The target is large ribosomal subunit protein uL23 from Fritillaria agrestis: MAPPAKVAKKPDGKAQALKVAKAVKSGVSTLQKKAKKIRTSVTFHRPKTLKKDRNPKYPRISAPPRNKLDHYQILKYPLTTESAMKKIEDNNTLVFIVDIRADKKKIKAAVKKMYDIQTKKVNTLIRPDGTKKAYVRLTPDYDALDIANKIGII

Our starting design is a minibinder of 77 residues: SHRKRARIEFLYNFYAYLRKRVRAMLAAGEGDRRILRRIARELRALMRKLASGDVSDEEMDEIFRRGKRFRSIIRSQ

Predicted starting complex, target first:
């Protein structure tokens, strides 16, 4: 940003020199020709203002995000062990391994949605290995064995 | 076939539970001994067939239906 002194200095050397000299004497430092710097007062696109805000494109989450645990992620797989068969036979109860984040309400809704069955009661426990097991008791209208066979085939 | 193996395992464990229950009933003297001994033999035979892994889908459907029938008979004892 050197001031464009070329025009004024070259064509009329003496006149240009006198002009410059006068400016220097009168405190011409106001000329800011040091180009340089775009004069501060002049360019109000200090655009940097921009960044203003550094506002993230998305706000930081100020509330906990909604739990988006879908029904497929809640019910991992059924257990088919001999003890699980006992629950099926004696108590009309299916045994599933479920997501550890799932509560009884979500498990009940997931079973109803995925297999279109009515449940009477859901009990949960956490196994020593850190997985959650759910005992899903069905209403008498449904046979847990038939549902288990349907689940085991599919 | 991953699904076929899973179904065989399910049927095997279902039959194993039924056999365990029949043996417990026989030991306790509950129910008709003749019927329960016949069922125990059939359960064992079908469990051996499931363990072989040589079962078709149609055979597995029949084995499931038979298992439900055995369960019904056992419950009526």
């Amino acid at each position: 940003m050197a001031p464009p002194a070329k025009v004024a200095k070259k064509p009329d050397g003496k006149a240009q020199a006198l002009k410059v000299a006068k400016a220097v004497k009168s405190g011409v430092s106001t000329l800011q020709k040091k180009a340089k710097k775009i004069r501060t007062s002049v360019t109000f696109h200090r655009p940097k203002t921009l960044k203003k805000d550094r506002n993230p494109k998305y706000p930081r989450i100020s509330a906990p995000p909604r739990n988006k645990l879908d029904h497929y992620q809640i019910l991992k797989y059924p257990l088919t062990t001999e003890s699980a068969m006992k629950k099926i036979e004696d108590n009309n109860t299916l045994v599933f391994i479920v997501d550890i984040r799932a509560d009884k309400k979500k498990i009940k809704a997931a079973v109803k949605k995925m297999y279109d069955i009515q449940t009477k009661k859901v009990n949960t426990l956490i196994r020593p290995d850190g997985t959650k097991k759910a005992y899903v008791r069905l209403t008498p209208d449904y046979d847990a064995l038939d549902i288990a066979n349907k689940i085991g085939i599919i | 076939s991953h699904r076929k193996r899973a179904r065989i395992e399910f049927l095997y464990n279902f039959y194993a539970y039924l056999r365990k229950r029949v043996r417990a009933m026989l030991a306790a003297g509950e129910g008709d001994r003749r019927i329960l001994r016949r069922i125990a033999r059939e359960l064992r035979a079908l469990m051996r067939k499931l363990a072989s892994g040589d079962v078709s889908d149609e055979e597995m459907d029949e084995i499931f239906r038979r298992g439900k029938r055995f369960r019904s008979i056992i419950r009526s004892q």

The site on the target combines a nonpolar patch, around M85, L145 and A148, with acidic residues including E82, E89, D90, D143 and D146. The binder meets it with helices 1 and 3. Every structure and binding effect we discuss is computed by a predictive model, and none is measured at the bench. Each variant is built on the best design so far, which we call the template.

We begin with F14→Y and K20→R in helix 1, plus E58→A in helix 3, and predicted affinity rises. F14 touches only the target's L145, while tyrosine also reaches M85 and hydrogen-bonds to E89. K20 just grazes the target's E82, whereas arginine forms a salt bridge with it. Position 58 has no lasting contact. Either new polar interaction could explain the gain, and all three mutations enter the template.

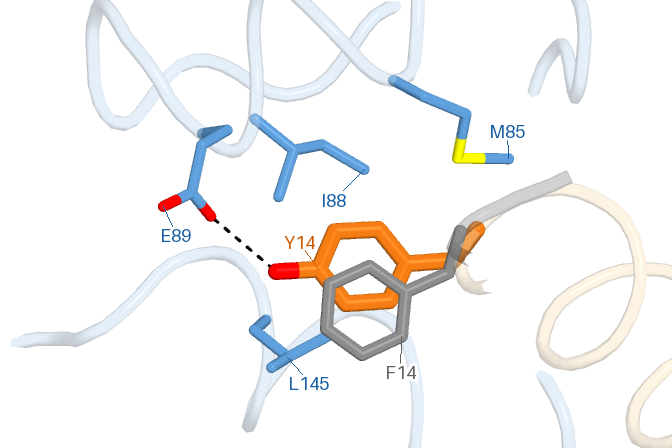
F14→Y beside M85, E89 and L145, with the old side chain gray, the new one orange and target residues blue. Here and below, any dashes link polar atoms that lie close in one sampled model; the discussion ignores those that don't recur across predictions.

Next is F10→M in helix 1, and this variant ranks higher. The ring lies against the target's M85, I88, L145 and A148. Methionine keeps M85 but otherwise turns to P78, T80 and I153, so a flexible nonpolar chain may fit here more easily than a rigid ring. We carry M10 forward.

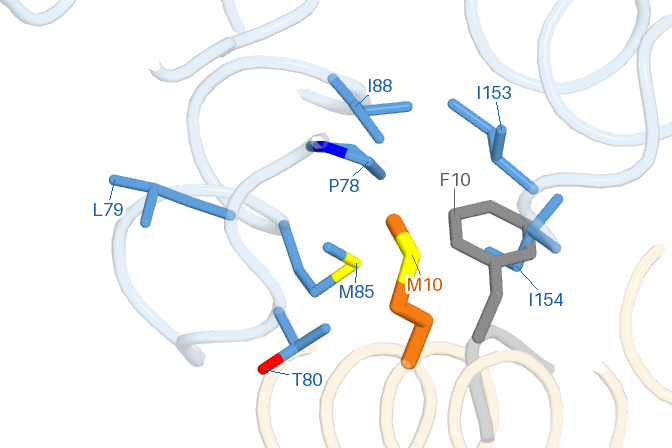
F10→M among target residues including P78, T80, M85 and I153.

With R7→Y, also in helix 1, predicted affinity falls. Arginine rests on the target's G152 and I154 and hydrogen-bonds to the I154 backbone. Tyrosine bonds to N149 instead, and the binder's L11 also loses I154. A looser hold on the end of the target chain may be the cost. The template stays.

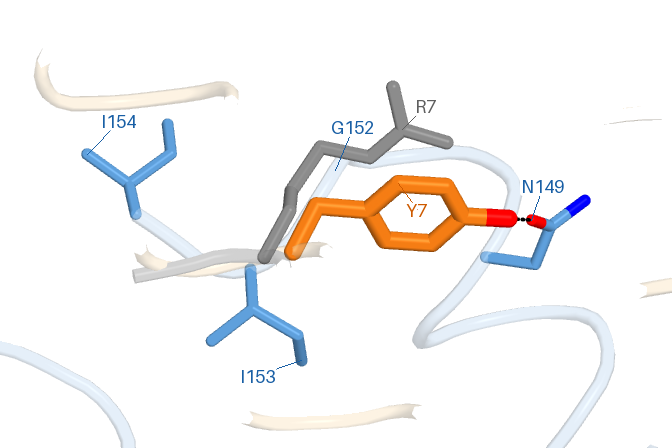
R7→Y near the target's N149, G152 and I154.

Now R7→Y comes with A40→L, K49→R and D61→A, and the rank is about unchanged. Tyrosine again trades I154 for N149, though here it also touches G152. The other three positions, in helices 2 and 3, make no stable contact, so it is unclear how they offset the loss. Nothing is kept.

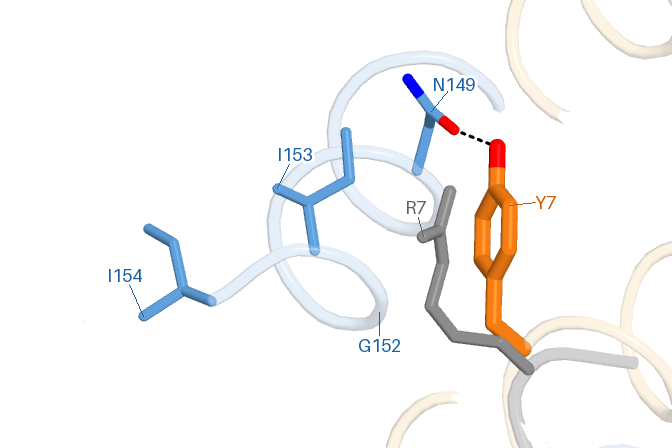
R7→Y with target residues N149, G152, I153 and I154.

Combine R7→Y with E30→Q, L43→A and M60→R, and predicted affinity rises slightly. Y7 bonds to the target's N149 and touches G152, while the binder's R3 takes over the I154 backbone. Much the same happens in the previous variant, and the companions, in a loop, helix 2 and helix 3, stay off the interface. The contacts leave this small gain unexplained, but all four mutations join the template.

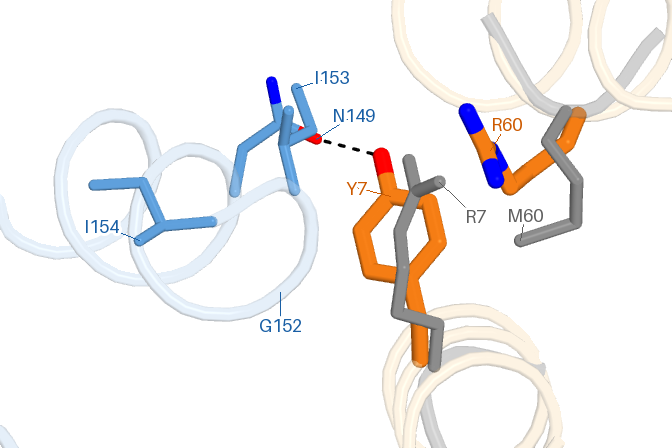
R7→Y and M60→R, shown with the target's N149, G152 and I154.

The variant carrying Y7→R, M10→F, Y14→F and Y17→F ranks far lower. Replacing three tyrosines along helix 1 removes their hydrogen bonds to the target's N149, E89 and D90. The phenylalanines still pack against the target, which suggests that nonpolar contact alone is not enough, although we cannot divide the blame among four mutations.

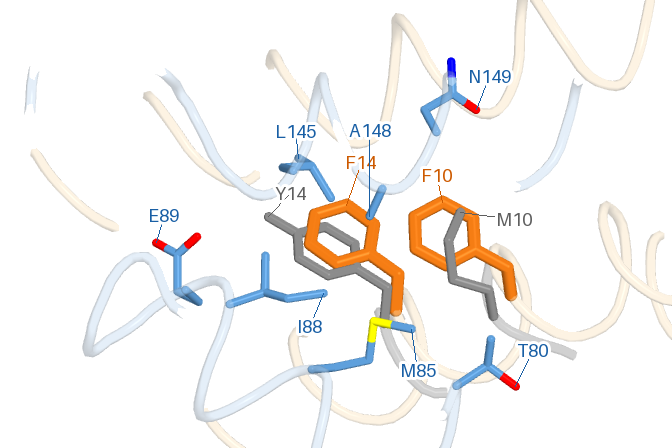
M10→F and Y14→F with the target's T80, M85, E89 and L145.

A45→R leaves predicted affinity essentially level. Neither side chain at this helix 2 position settles against the target, and the template keeps alanine.

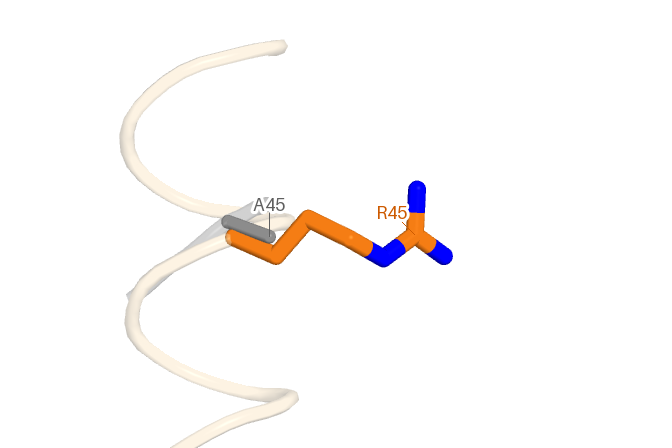
A45→R, with no target residue near enough to draw.

Take Y14→R, R20→E and R71→H together, and predicted affinity falls sharply. The binder can no longer be placed reliably, so we reason from the old contacts. Y14 covers the target's M85 and L145, R20 pairs with E82, and R71 in helix 3 pairs with E89 and D143. Putting a charge on the nonpolar patch, facing acid with acid, and removing salt bridges could each contribute.

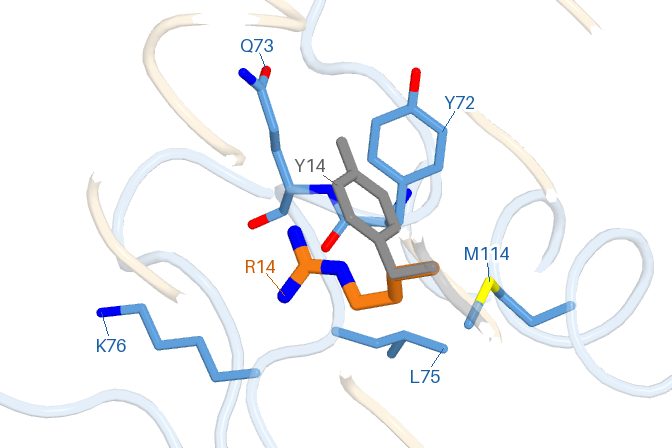
Y14→R, with the template overlaid on the variant's pose, near the target's Y72, Q73, L75, K76 and M114.

M10→D, R21→M and R71→Y give a variant that ranks much lower, again with an uncertain placement. Aspartate brings a charge to where methionine meets the target's M85 and A148. The two arginines it gives up supply the template's salt bridges to D90, E89 and D143. A less positive binder face plausibly suits this acidic site poorly.

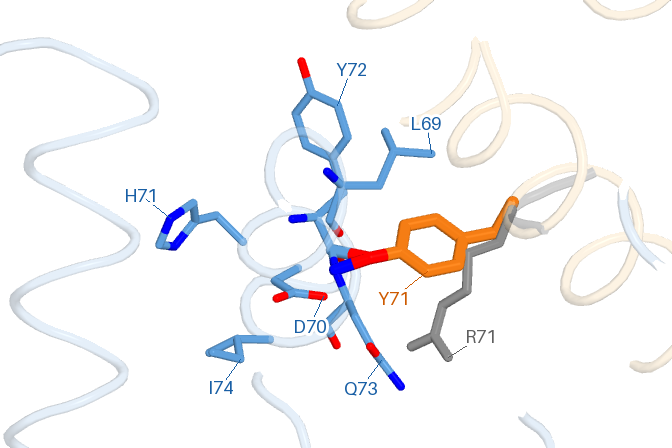
R71→Y, with the template overlaid on the variant's pose, near target residues L69 through I74.

With F64→T alone, in helix 3, predicted affinity falls steeply. Phenylalanine lies across the target's L145 and N149, but the short threonine only brushes N149. The binder's Y7 also loses its hydrogen bond to N149. Here the loss belongs to one mutation, and the likely reason is the missing bulk over L145.

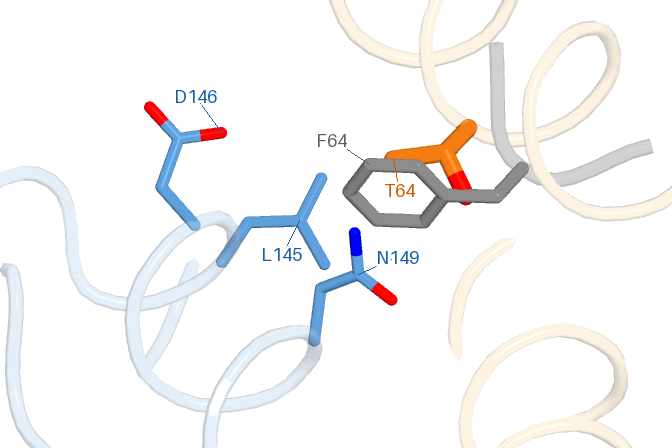
F64→T beside the target's L145, D146 and N149.

The next variant has R3→F, Y17→D and R75→N, and it ranks far lower. Its pose is too uncertain to read. In the template, R3 holds the target's I154, Y17 lies along K86 and E89 and bonds to D90, and R75 pairs with E89. An aspartate among those acids may be repelled, though any of the three mutations could matter.

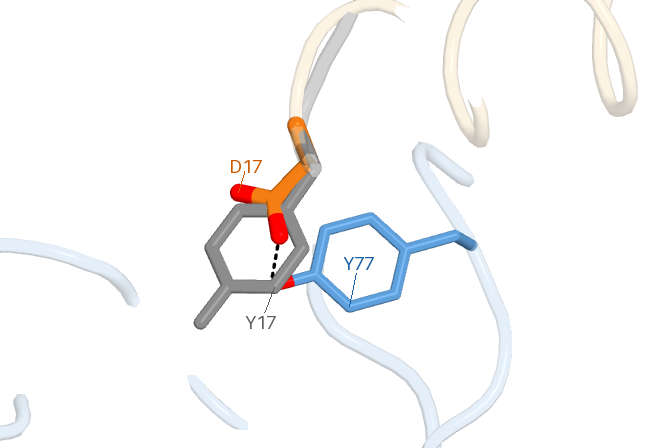
Y17→D, with the template overlaid on the variant's pose, near the target's Y77.

For Y7→R, Y17→F and F64→Y, the rank hardly moves. R7 leaves the target's N149 to bond with the backbone of G152 and I154. F17 gives up the D90 bond but adds contact with E82 and M85. Y64 retains the ring's packing and adds hydrogen bonds to D146 and the L145 backbone. Gains and losses may cancel, and the template stands.

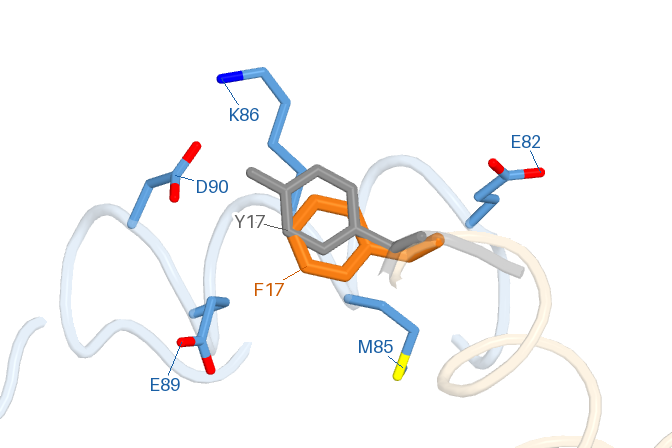
Y17→F among the target's E82, M85, K86, E89 and D90.

R3→M, near the start of helix 1, gives about the same predicted affinity. The hydrogen bond to the target's I154 backbone disappears, and methionine only skims I151, G152 and I154. That bond appears dispensable, though the template retains R3.

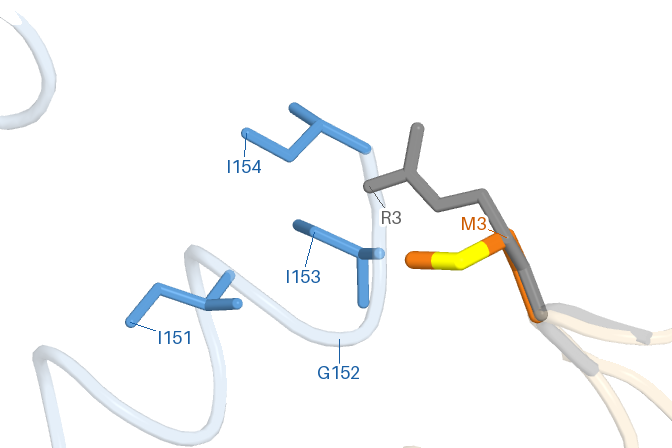
R3→M beside target residues I151 through I154.

When M10→F, Y14→L, A45→R and F64→Y come together, the variant ranks much lower. Leucine still touches the target's M85 and L145 but loses E89. F10 spreads onto L145 and N149, and the binder's E9 loses its hold on the target's T80. Y64 makes its extra hydrogen bonds, while R45 remains off the interface. Positions 10 and 14 are the likelier culprits.

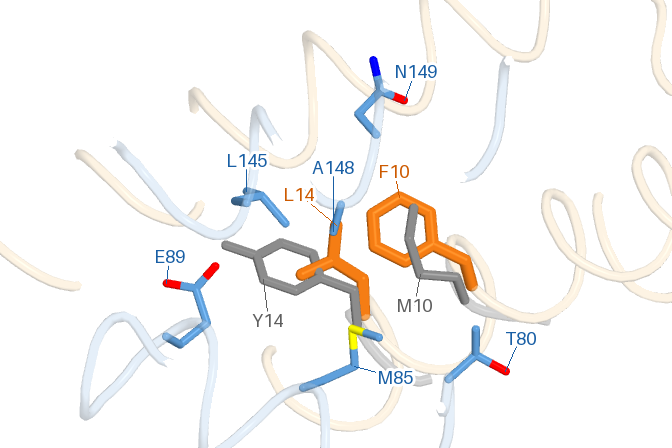
M10→F and Y14→L with the target's T80, M85, E89 and L145.

With M10→F by itself, predicted affinity falls. The ring keeps methionine's partners, T80, M85 and A148, and adds L145 and N149. Yet the binder's N13 and A16 slip off the target's E82, and Y14 stops packing against E89. The bulkier residue may disturb how the helix sits, so touching more residues need not mean a better fit.

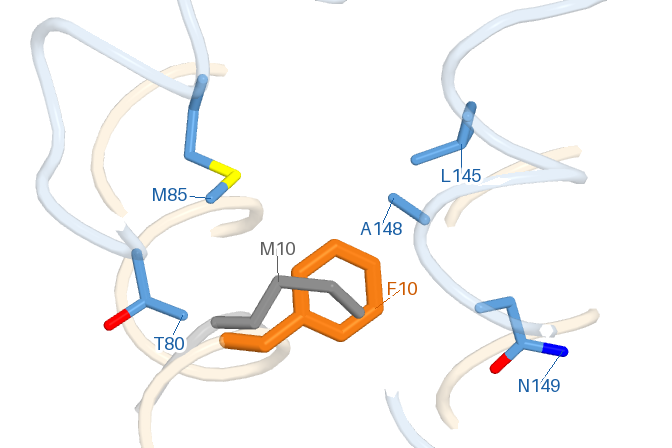
M10→F among the target's T80, M85, L145, A148 and N149.

The variant with Y14→L, K49→R and F64→Y ranks far lower. Leucine again keeps the target's M85 and L145 while losing E89. Y64 preserves its packing and bonds to D146, and R49 has no steady partner. Because K49→R and F64→Y each appear in a variant that holds its rank, suspicion falls on Y14→L, although it is never tested alone.

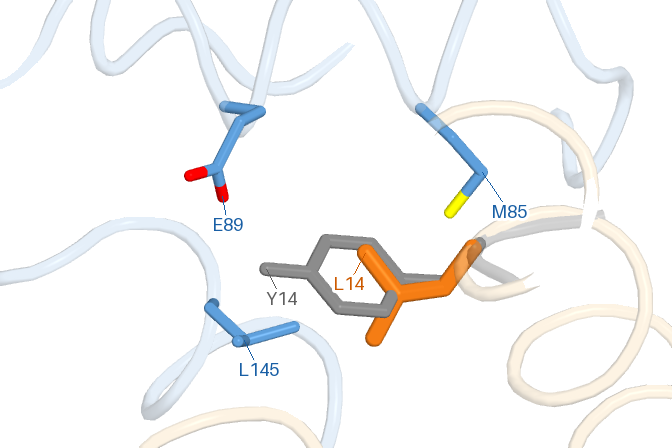
Y14→L beside the target's M85, E89 and L145.

The best design overall is therefore the fifth variant, which carries R7→Y, F10→M, F14→Y, K20→R, E30→Q, L43→A, E58→A and M60→R. It ranks far higher than the start, and its interface is predicted with confidence.

Here is its sequence: SHRKRAYIEMLYNYYAYLRRRVRAMLAAGQGDRRILRRIAREARALMRKLASGDVSDAERDEIFRRGKRFRSIIRSQ

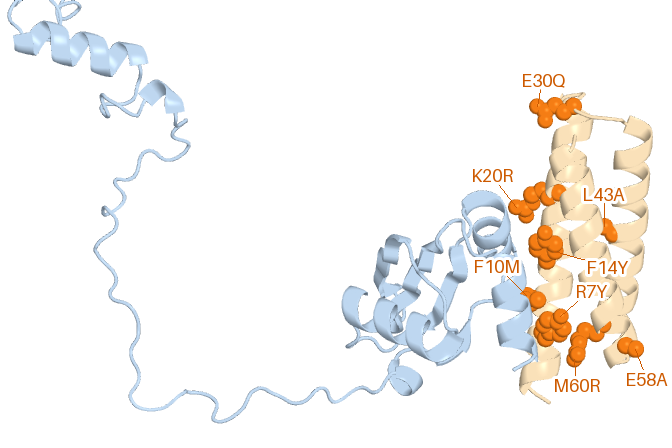
The final complex, with the target pale blue, the binder pale orange and side chains that differ from the start as orange spheres.

So what does this target want from a binder? Over its nonpolar patch, the predictions favor flexible methionine over phenylalanine at binder position 10, and an aromatic ring over threonine at 64. Single mutations support both preferences. Combined mutations point to tyrosine at 14, which can cover the target's M85 and L145 while bonding to E89, and to an aromatic residue at 17.

Facing the target's acids, the favored design offers positive side chains: R20 for E82, R21 for D90, R71 for E89 and D143, R75 for E89, and the never-varied K68 for D146. Positions 3 and 45 tolerate the substitutions tried alone, and the preference at 7 depends on the accompanying mutations. The predictions argue against shrinking the rings at 14 and 64, putting charges at 10, 14 or 17, and stripping away the arginines that meet the acids, though the evidence on charge comes entirely from mutations made in groups.